# Single and paired mutations in a nanobody against a DUF4276 domain-containing protein

The target is the DUF4276 domain-containing protein from Methanomicrobiaceae.

Target sequence: MTPSPLYVLLEGPDDERFFSRIVRPLLAENGYEMRVWKYACEKRQLTINLLHAVKKGGHAYIFVRDLDRTPYARLRVQETLDRFGHAIDPEMVVIVVPEIEGWYLAGVSEGAAARLGVCVPSWRTDRITKEVFRSLIPRGISRIEFMQAILEEYDVALARKKNRSFRFFMDWFVDGERLTAGGEKSPDFSSGRGIG

Starting nanobody, numbered sequentially along the chain shown: QVQLQESGGGLVQAGGSLRLSCAASGTISFRYDMGWYRQAPGKEREFVATISSGGYPEYADSVKGRFTISRDNAKNTVYLQMNSLKPEDTAVYYCAVISVYTDPETGDADYWGQGTQVTVSS

Co-folded model of the target and the binder:
């Protein structure tokens, strides 16, 4: 059977790199063909037109945006609704906390950190901003090289423990019911992931 | 508007166990976790445990290995099994609903219960 399209609306290239390397294979395992739309470089009306076409075609989408310095996720969701109107369903908005760099670092195991020459300053990455991320880049490599090196050894299971927004995204949009009408809850998260 | 009702508090000897329950009267979006906080006299309210709608628990360090949080989504109810209780666990325990995006240790919950007293005698 042909995989179902899933439109993933992303802000920019760092998000696209992460989703393409880490998320696309996981979605494919669940029968979804990920299609990226980078909304930050597009006129608002073109994104609205895409969303209407996606919905009219009966296809799923998610709209991904960072929390950045906004104190509450609900404000980011409201800003998105204000910008795109009825084209956006609030339940399909995914917030990245604090920014995609936190998701990058969440999957860096102790072994990978040692090989990369990086010391991640905290167990949880929910507060690691792009400024902190930039400070962690080892001498002699670019930001993009560092990001690519992280993704080569990325540990998804670890990332679910280290970043709350990544865990929520995985639980509901990759493993859960939000992309399908008949999706099932994952009753075993407490036995596999939540026992510490 | 969500109403939270705690039950199961009481007096117990050190080393004993209690099971707290919290029933929610309204619909709770998958964007929210349910959990427990506690406040001892003269101290700030502190995080104890949360559980996501997908069943992923988080615990404060002080209770790991002794407390287990669980959730029955069909009943909109969260449970806290408290084992190996110590006198320092004495507090009012509050049920809470908190955004999945909020750090439970430093952030604020969106909804609070009335609280239930847990007293652990030495």
């Amino acid at each position: 059977m042909t995989p179902s399209p899933l439109y993933v609306l992303l802000e920019g290239p760092d998000d696209e790199r992460f989703f393409s390397r880490i998320v696309r294979p996981l979605l494919a395992e669940n029968g979804y063909e990920m299609r990226v739309w980078k909304y930050a470089c597009e006129k608002r009306q073109l994104t609205i037109n895409l969303l209407h076409a996606v919905k009219k075609g009966g296809h799923a989408y998610i709209f991904v945006r960072d929390l950045d310095r906004t104190p509450y996720a609900r404000l980011r969701v409201q800003e998105t609704l204000d910008r795109f109107g009825h084209a956006i369903d609030p339940e399909m908005v995914v917030i990245v906390v604090p920014e995609i760099e936190g998701w990058y670092l969440a999957g860096v195991s102790e072994g990978a950190a040692a090989r990369l020459g990086v010391c991640v300053p905290s167990w949880r990455t929910d507060r690691i901003t792009k400024e902190v991320f930039r400070s962690l880049i080892p001498r002699g490599i670019s930001r993009i090289e560092f990001m690519q090196a992280i993704l080569e050894e990325y540990d998804v299971a670890l990332a679910r423990k280290k970043n709350r927004s990544f865990r929520f995204f995985m639980d509901w949009f990759v493993d859960g019911e939000r992309l399908t009408a008949g999706g099932e809850k994952s009753p075993d998260f407490s036995s596999g992931r939540g026992i510490g | 508007q969500v109403q939270l009702q705690e039950s199961g508090g009481g007096l117990v000897q050190a080393g004993g166990s209690l099971r707290l329950s919290c029933a929610a009267s309204g619909t709770i979006s998958f964007r929210y976790d349910m959990g427990w906080y506690r406040q001892a006299p003269g101290k700030e309210r502190e995080f104890v445990a949360t559980i996501s709608s997908g069943g992923y628990p988080e615990y404060a360090d002080s209770v790991k290995g002794r407390f287990t949080i669980s959730r029955d989504n069909a009943k909109n109810t969260v449970y806290l099994q408290m084992n190996s209780l110590k006198p320092e666990d004495t507090a009012v325990y509050y049920c809470a609903v908190i955004s999945v995006y909020t750090d439970p240790e430093t952030g604020d919950a969106d909804y609070w219960g009335q609280g239930t007293q847990v007293t652990v005698s030495s």

Every structure and every verdict on binding here comes from computation; none has been measured.

1. Pro104→Gln, in CDR3, vs. the running best, which at this point is the starting nanobody: predicted binding is a tie. Pro104 lies against the target's Arg164, and Gln104 keeps that contact. The binding pose shifts, and the binder's Tyr32 now reaches the target's Ile195. Retaining the Arg164 contact probably helps to explain why so little changes, and the extra touch from Tyr32 brings no visible gain. The starting nanobody remains the running best.

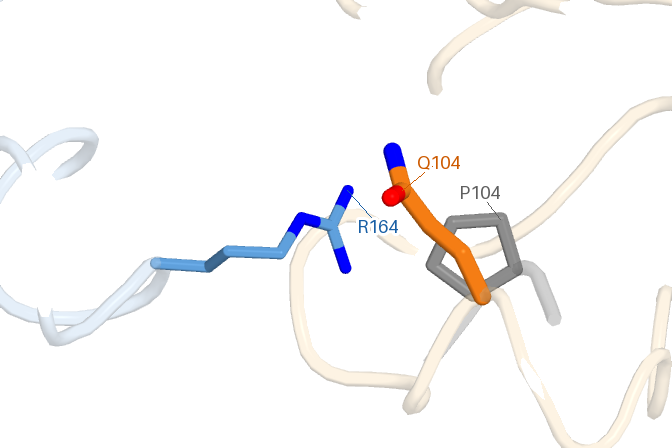
Close-up of Pro104→Gln beside the target's Arg164, with the old side chain in gray, the new one in orange and the target in blue. Here and below, any dashes link polar atoms that lie close in one sampled model; the text follows the consensus of the predictions, so the two can differ.

2. For the binder in complex with the target, the Tyr101→Thr variant is predicted to be an affinity-reducing change. Tyr101, in CDR3, sits among the target's Ala73, Ile95, Val97, Ser165 and Phe168, and its side chain also hydrogen-bonds to the backbone of Ile95. Thr101 keeps only the contact with Val97. The likely reason is size: threonine is too small, and lacks the aromatic ring, to cover a mostly hydrophobic patch that tyrosine fills. The mutation is not carried forward.

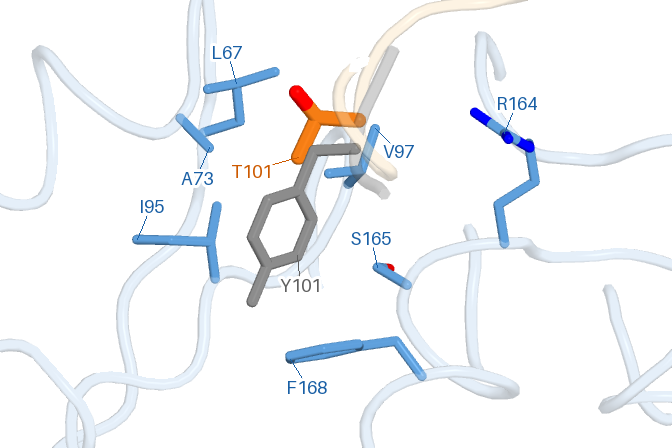
Close-up of Tyr101→Thr, with target residues including Ala73, Ile95, Val97, Ser165 and Phe168.

3. When introduced into this binder, Tyr56→Leu is predicted to have no effect on binding to the target. Tyr56, in CDR2, packs against the target's Arg167, whereas Leu56 makes only marginal contact with it. The pose also moves, and two salt bridges disappear elsewhere: Glu58 with Arg124, and Asp103 with Arg127. On contacts alone one might expect a loss, so they do not explain the tie. The running best stays as it was.

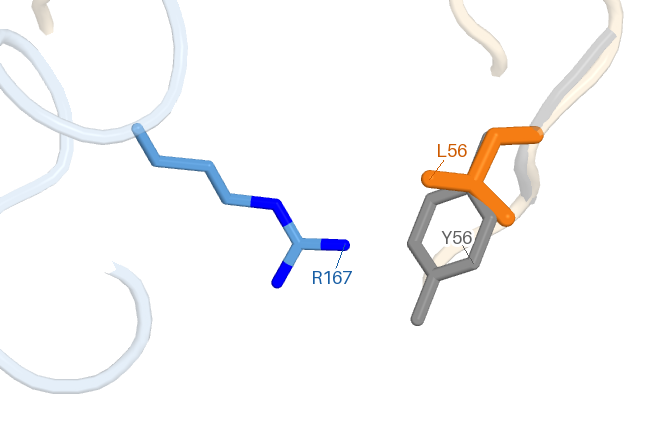
Close-up of Tyr56→Leu near the target's Arg167, with the old binder laid onto the new pose.

4. Thr106→Gln, in CDR3, vs. the running best: predicted binding is again a tie. Thr106 hydrogen-bonds to the target's Arg127. Gln106 loses that hydrogen bond but packs against the same arginine in a slightly altered pose. Both side chains are polar and uncharged, so one modest contact with Arg127 may simply be standing in for another. The variant is set aside.

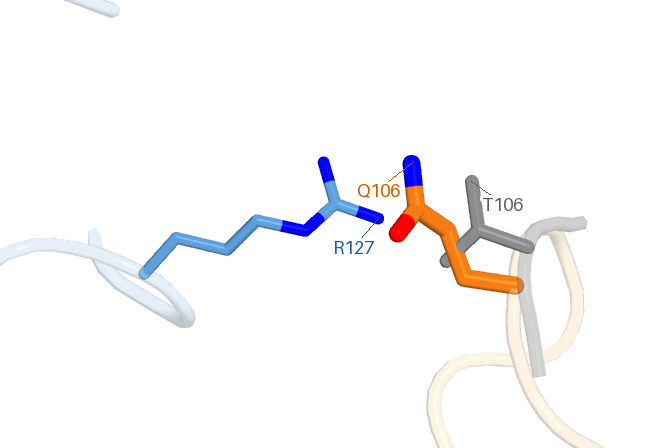
Close-up of Thr106→Gln beside the target's Arg127.

5. For the binder in complex with the target, the Glu58→Ile variant is predicted to be an affinity-reducing change. Glu58, in CDR2, forms salt bridges with three target arginines: Arg124, Arg164 and Arg167. Ile58 merely packs against Arg167. The inference here is about charge: isoleucine has none, so it cannot answer a cluster of positive side chains. Glu58 stays in the running best.

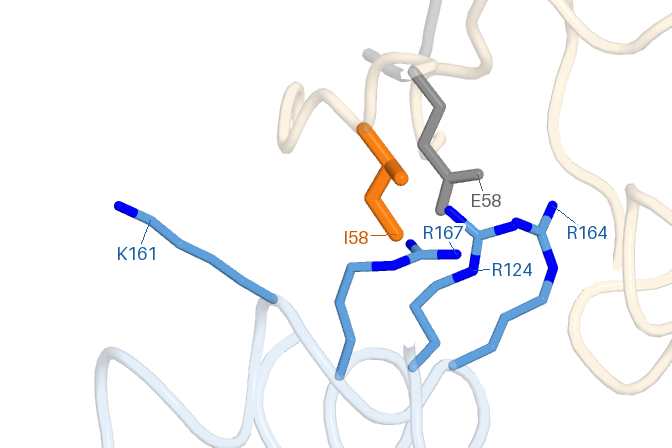
Close-up of Glu58→Ile among the target's Arg124, Arg164 and Arg167, with Lys161 also drawn.

6. Gly54→Met and Val100→Ala, one in CDR2 and one in CDR3, are introduced together, and the pair is predicted to improve binding to the target. Gly54 has only a fleeting contact with the target's Trp172, while Met54 packs on both Trp172 and Asp171. Ala100 still touches Phe168, as Val100 did. The pose shifts, bringing Phe30 against Glu91 and Arg31 against Phe168, although Arg31 gives up its contacts with Glu91 and Tyr101 its hydrogen bond to the backbone of Ile95. The new contacts at position 54 may contribute, but the pair cannot tell us which mutation matters. Both are carried forward, and this variant becomes the running best.

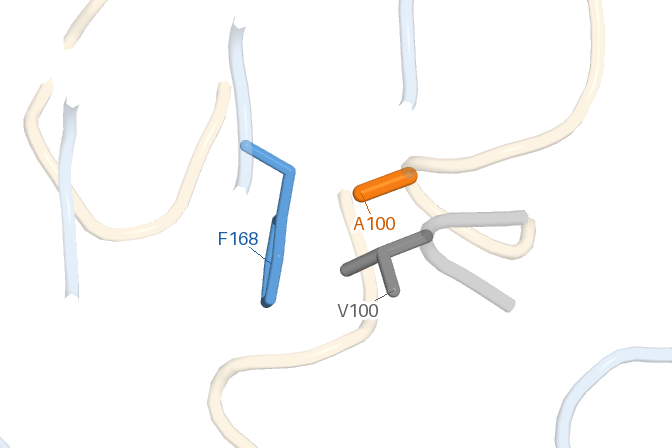
Close-up of Val100→Ala beside the target's Phe168.

7. Met54→Ala vs. the running best: predicted advantage to the variant. Position 54, in CDR2, faces the target's Asp171 and Trp172, and the much smaller alanine still packs against both. A plausible reading is that a compact side chain is enough here and the bulk of methionine is unnecessary. The pose moves somewhat as well, so the local contacts may not be the whole story. Ala54 replaces Met54, and the running best now carries Ala54 and Ala100.

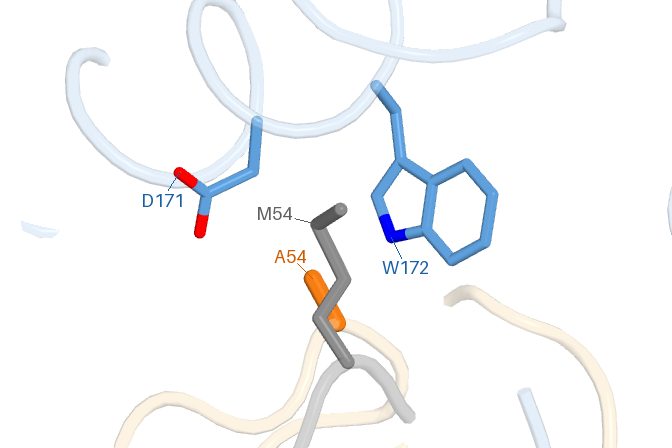
Close-up of Met54→Ala beside the target's Asp171 and Trp172.

8. For the binder in complex with the target, the variant combining Ser53→Leu in CDR2 with Ala100→Val in CDR3 is predicted to be an affinity-reducing change. Ser53 hydrogen-bonds to and packs against the target's Trp172; Leu53 hardly meets it. Val100 keeps the contact with Phe168 and adds a hydrogen bond from its own backbone to Arg164. Tyr101 regains its hydrogen bond to the backbone of Ile95, but Ala54 loses Asp171. The weakened contact with Trp172 may count against the variant, though the two mutations cannot be separated here. Neither is kept.

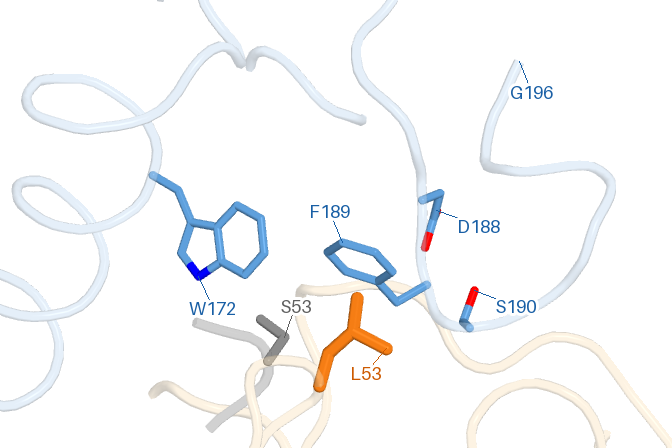
Close-up of Ser53→Leu, with the target's Trp172, Asp188, Phe189, Ser190 and Gly196.

9. When introduced into this binder, Phe30→Arg in CDR1 together with Ser53→Leu in CDR2 is predicted to have no effect on binding to the target. In the running best, Phe30 packs against Glu91, Phe168, Trp172, Phe173, Arg178 and Phe189. Arg30 keeps the contacts with Phe168, Trp172 and Phe173 and hydrogen-bonds to the backbone of Glu91. Leu53 packs on Trp172 without the hydrogen bond that serine made. Arginine is long enough to preserve part of the aromatic contact, which may offset what is lost, but the pair hides each mutation's own effect. The running best is unchanged.

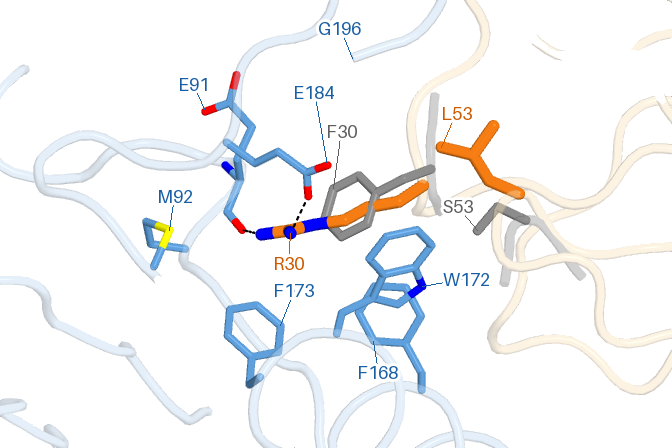
Close-up of Phe30→Arg and Ser53→Leu, with target residues including Glu91, Phe168, Trp172 and Phe173.

10. Pro104→Phe, in CDR3, vs. the running best: predicted advantage to the running best. Phe104 touches the target's Arg164, just as Pro104 does. Changes appear elsewhere as the pose shifts: Asp103 gains a salt bridge with Arg127, while Glu58 loses one with Arg164 and Arg31 loses its contact with Phe168. Phenylalanine's bulk may be disturbing these neighbors, since the smaller change in shape and the polarity of Gln104 were tolerated earlier. Pro104 is retained.

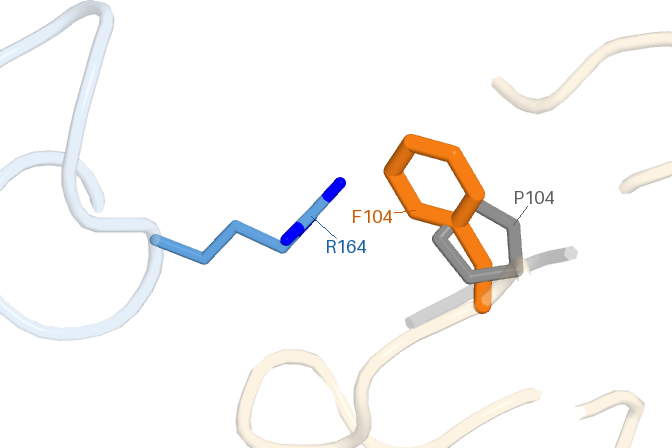
Close-up of Pro104→Phe beside the target's Arg164.

11. For the binder in complex with the target, the Phe30→Ile variant is predicted to be an affinity-reducing change. Ile30, in CDR1, still packs against the target's Phe168, Trp172 and Arg178, but the contacts with Glu91, Phe173 and Phe189 are gone. Arg31 and Ala100 also lose Phe168. Isoleucine is greasy but smaller than phenylalanine and not aromatic, which probably leaves this aromatic-rich surface less well covered. The mutation is dropped.

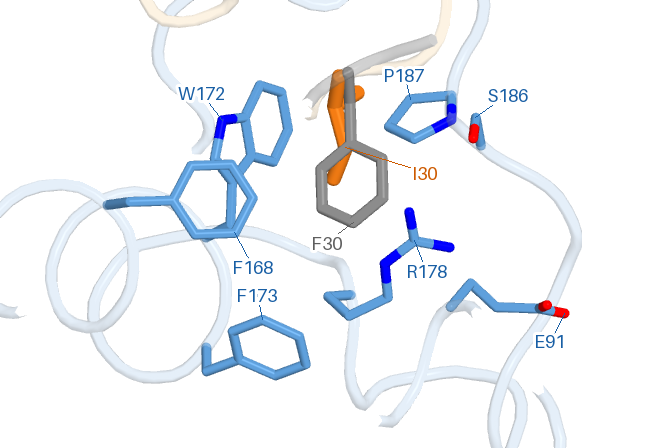
Close-up of Phe30→Ile, with target residues including Glu91, Phe168, Trp172, Phe173 and Arg178.

12. When introduced into this binder, Tyr56→Trp is predicted to impair binding to the target. Tyr56, in CDR2, packs against Arg167. Trp56 abandons that arginine and hydrogen-bonds to the target's Asp171 instead, in a shifted pose. The larger side chain may fit poorly beside Arg167; simply losing that contact is a weaker explanation, because Leu56 nearly lost it too and came out even against the earlier running best. Tyr56 stays.

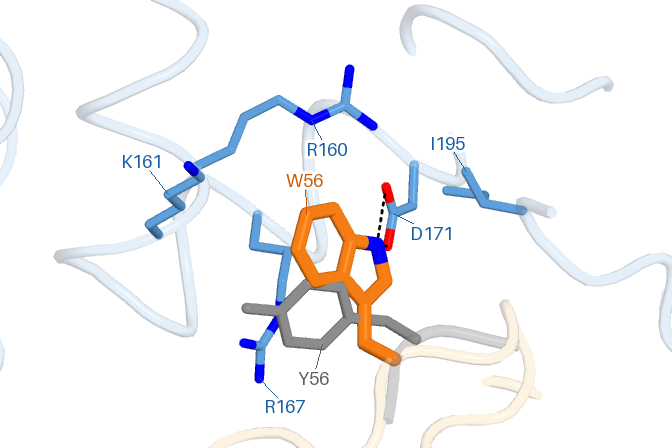
Close-up of Tyr56→Trp, with the target's Arg160, Lys161, Arg167, Asp171 and Ile195.

13. Asp103→Gln, in CDR3, vs. the running best: predicted binding is a tie. Asp103 forms a salt bridge with the target's Arg164. Gln103 cannot, but it packs on Asp126 and Arg127 and hydrogen-bonds to Arg127. Meanwhile the binder's Glu105 picks up a salt bridge with Arg164, and Tyr101 hydrogen-bonds to the backbone of Ile95. The negative charge lost at 103 thus seems to be covered by its neighbor. The variant does not replace the running best.

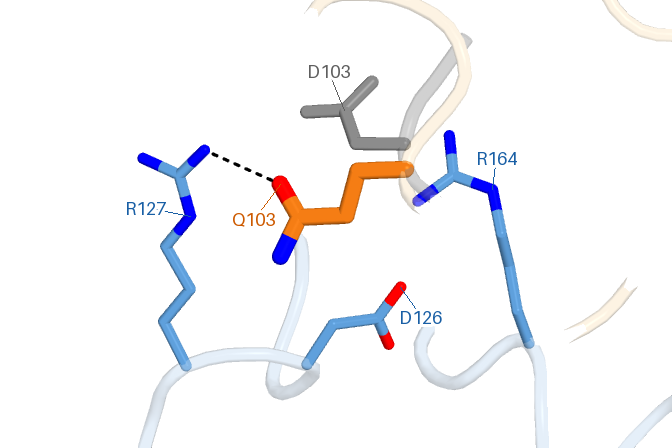
Close-up of Asp103→Gln, with the target's Asp126, Arg127 and Arg164.

14. For the binder in complex with the target, the Phe30→Ser variant is predicted to be a strongly affinity-reducing change. Ser30, in CDR1, packs only against Trp172 and hydrogen-bonds to Arg178; the contacts with Glu91, Phe168, Phe173 and Phe189 vanish. Arg31 also ends up close to Arg178, positive charge near positive charge. Serine is probably too small to cover the surface that phenylalanine occupies, and one hydrogen bond does not appear to compensate. Phe30 is kept.

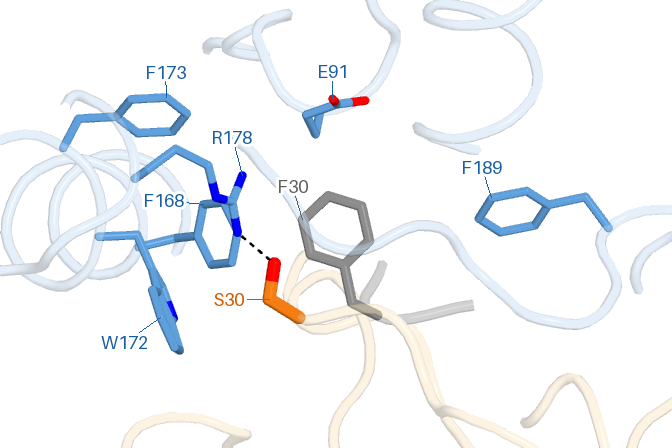
Close-up of Phe30→Ser, with the target's Glu91, Phe168, Trp172, Phe173, Arg178 and Phe189.

15. When introduced into this binder, Ser53→Val is predicted to impair binding to the target severely. Val53, in CDR2, still packs against Trp172 but cannot make serine's hydrogen bond to it, and the neighboring Ala54 loses Asp171. Valine's lack of polarity may be part of the problem, but these modest contact changes do not fully account for so large a drop. Ser53 remains in the running best.

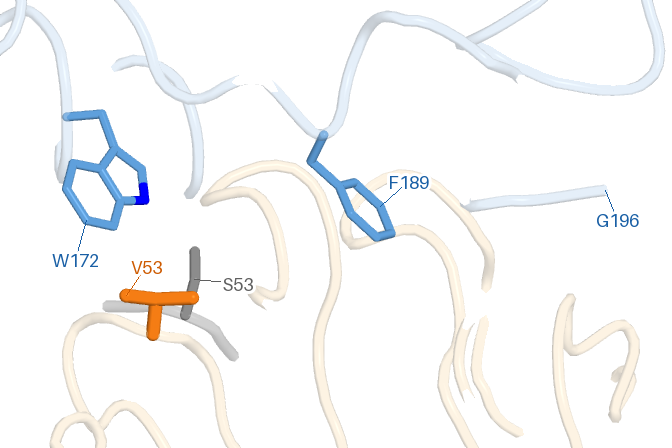
Close-up of Ser53→Val, with the target's Trp172, Phe189 and Gly196.

16. Thr27→Gly, in CDR1, vs. the running best: predicted advantage to the running best. Thr27 packs against the target's Phe189 and Ser190 at the edge of the interface. Gly27 has no side chain and makes no lasting contact with the target. Losing that small patch is the likeliest reason, perhaps along with the extra flexibility glycine gives a loop. Thr27 is retained.

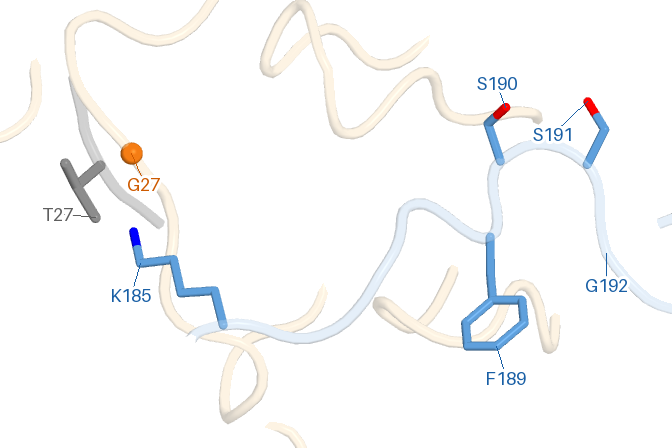
Close-up of Thr27→Gly, with the target's Lys185, Phe189, Ser190, Ser191 and Gly192.

17. For the binder in complex with the target, the Ser53→Gln variant is predicted to be an affinity-enhancing change. Gln53, in CDR2, packs on Trp172 but, like Val53, lacks serine's hydrogen bond to it. The contacts therefore do not explain the gain. Glutamine does keep a polar side chain at this position, which may matter, and the pose shifts slightly. Gln53 is carried forward into the new running best.

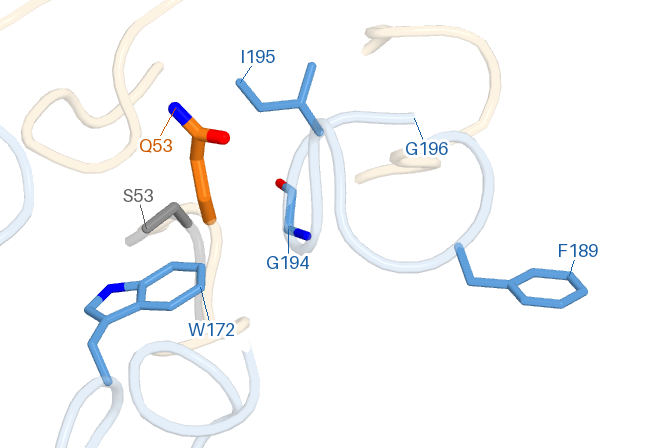
Close-up of Ser53→Gln, with the target's Trp172, Phe189, Gly194, Ile195 and Gly196.

The last variant is the best overall, and its predicted binding is far better than that of the starting nanobody. It differs at three positions: Ser53→Gln, Gly54→Ala and Val100→Ala.

Final nanobody: QVQLQESGGGLVQAGGSLRLSCAASGTISFRYDMGWYRQAPGKEREFVATISQAGYPEYADSVKGRFTISRDNAKNTVYLQMNSLKPEDTAVYYCAVISAYTDPETGDADYWGQGTQVTVSS

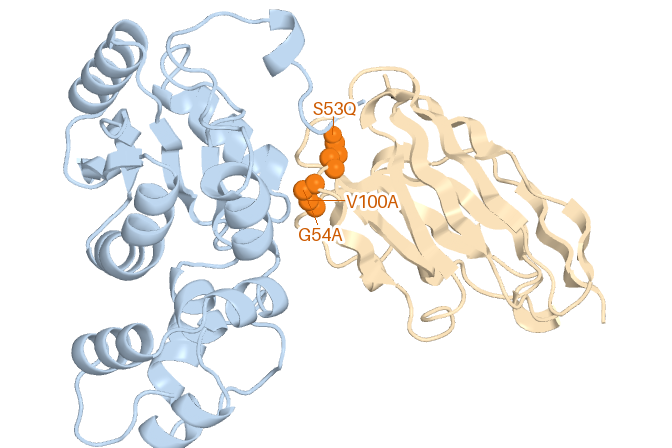
The whole final complex, with the target in pale blue, the binder in pale orange and the side chains that differ from the start shown as orange spheres.

What this target wants, as far as the predictions go, is an aromatic anchor at each end of a charged middle. Position 30 favors phenylalanine against Phe168, Trp172 and Phe173: isoleucine is worse and serine far worse, while arginine has been seen only alongside Leu53, in a tie. Position 101 favors tyrosine, which fills the patch around Ile95, Val97 and Phe168; threonine is too small.

Between them, the target's arginines call for negative charge. Glu58 is the clearest case, and isoleucine there is a poor exchange. Asp103 is more replaceable, since glutamine holds even when Glu105 can step in. Asp110 in the final design also pairs with Arg74, though that position is untested.

Beside Trp172, position 53 favors glutamine over serine, and valine is strongly disfavored. Leucine's own effect is unclear, because it appeared only in pairs. Position 54 favors small alanine over methionine. Alanine at 100 belongs to the best design, but its separate contribution was never isolated.

At the margins, Thr27 is worth keeping over glycine. Position 56 accepts tyrosine or leucine but not tryptophan, position 104 accepts proline or glutamine but not phenylalanine, and position 106 tolerates threonine or glutamine. The predictions thus favor keeping the large aromatics at 30 and 101 and the acid at 58, and avoiding extra bulk at 54, 56 and 104.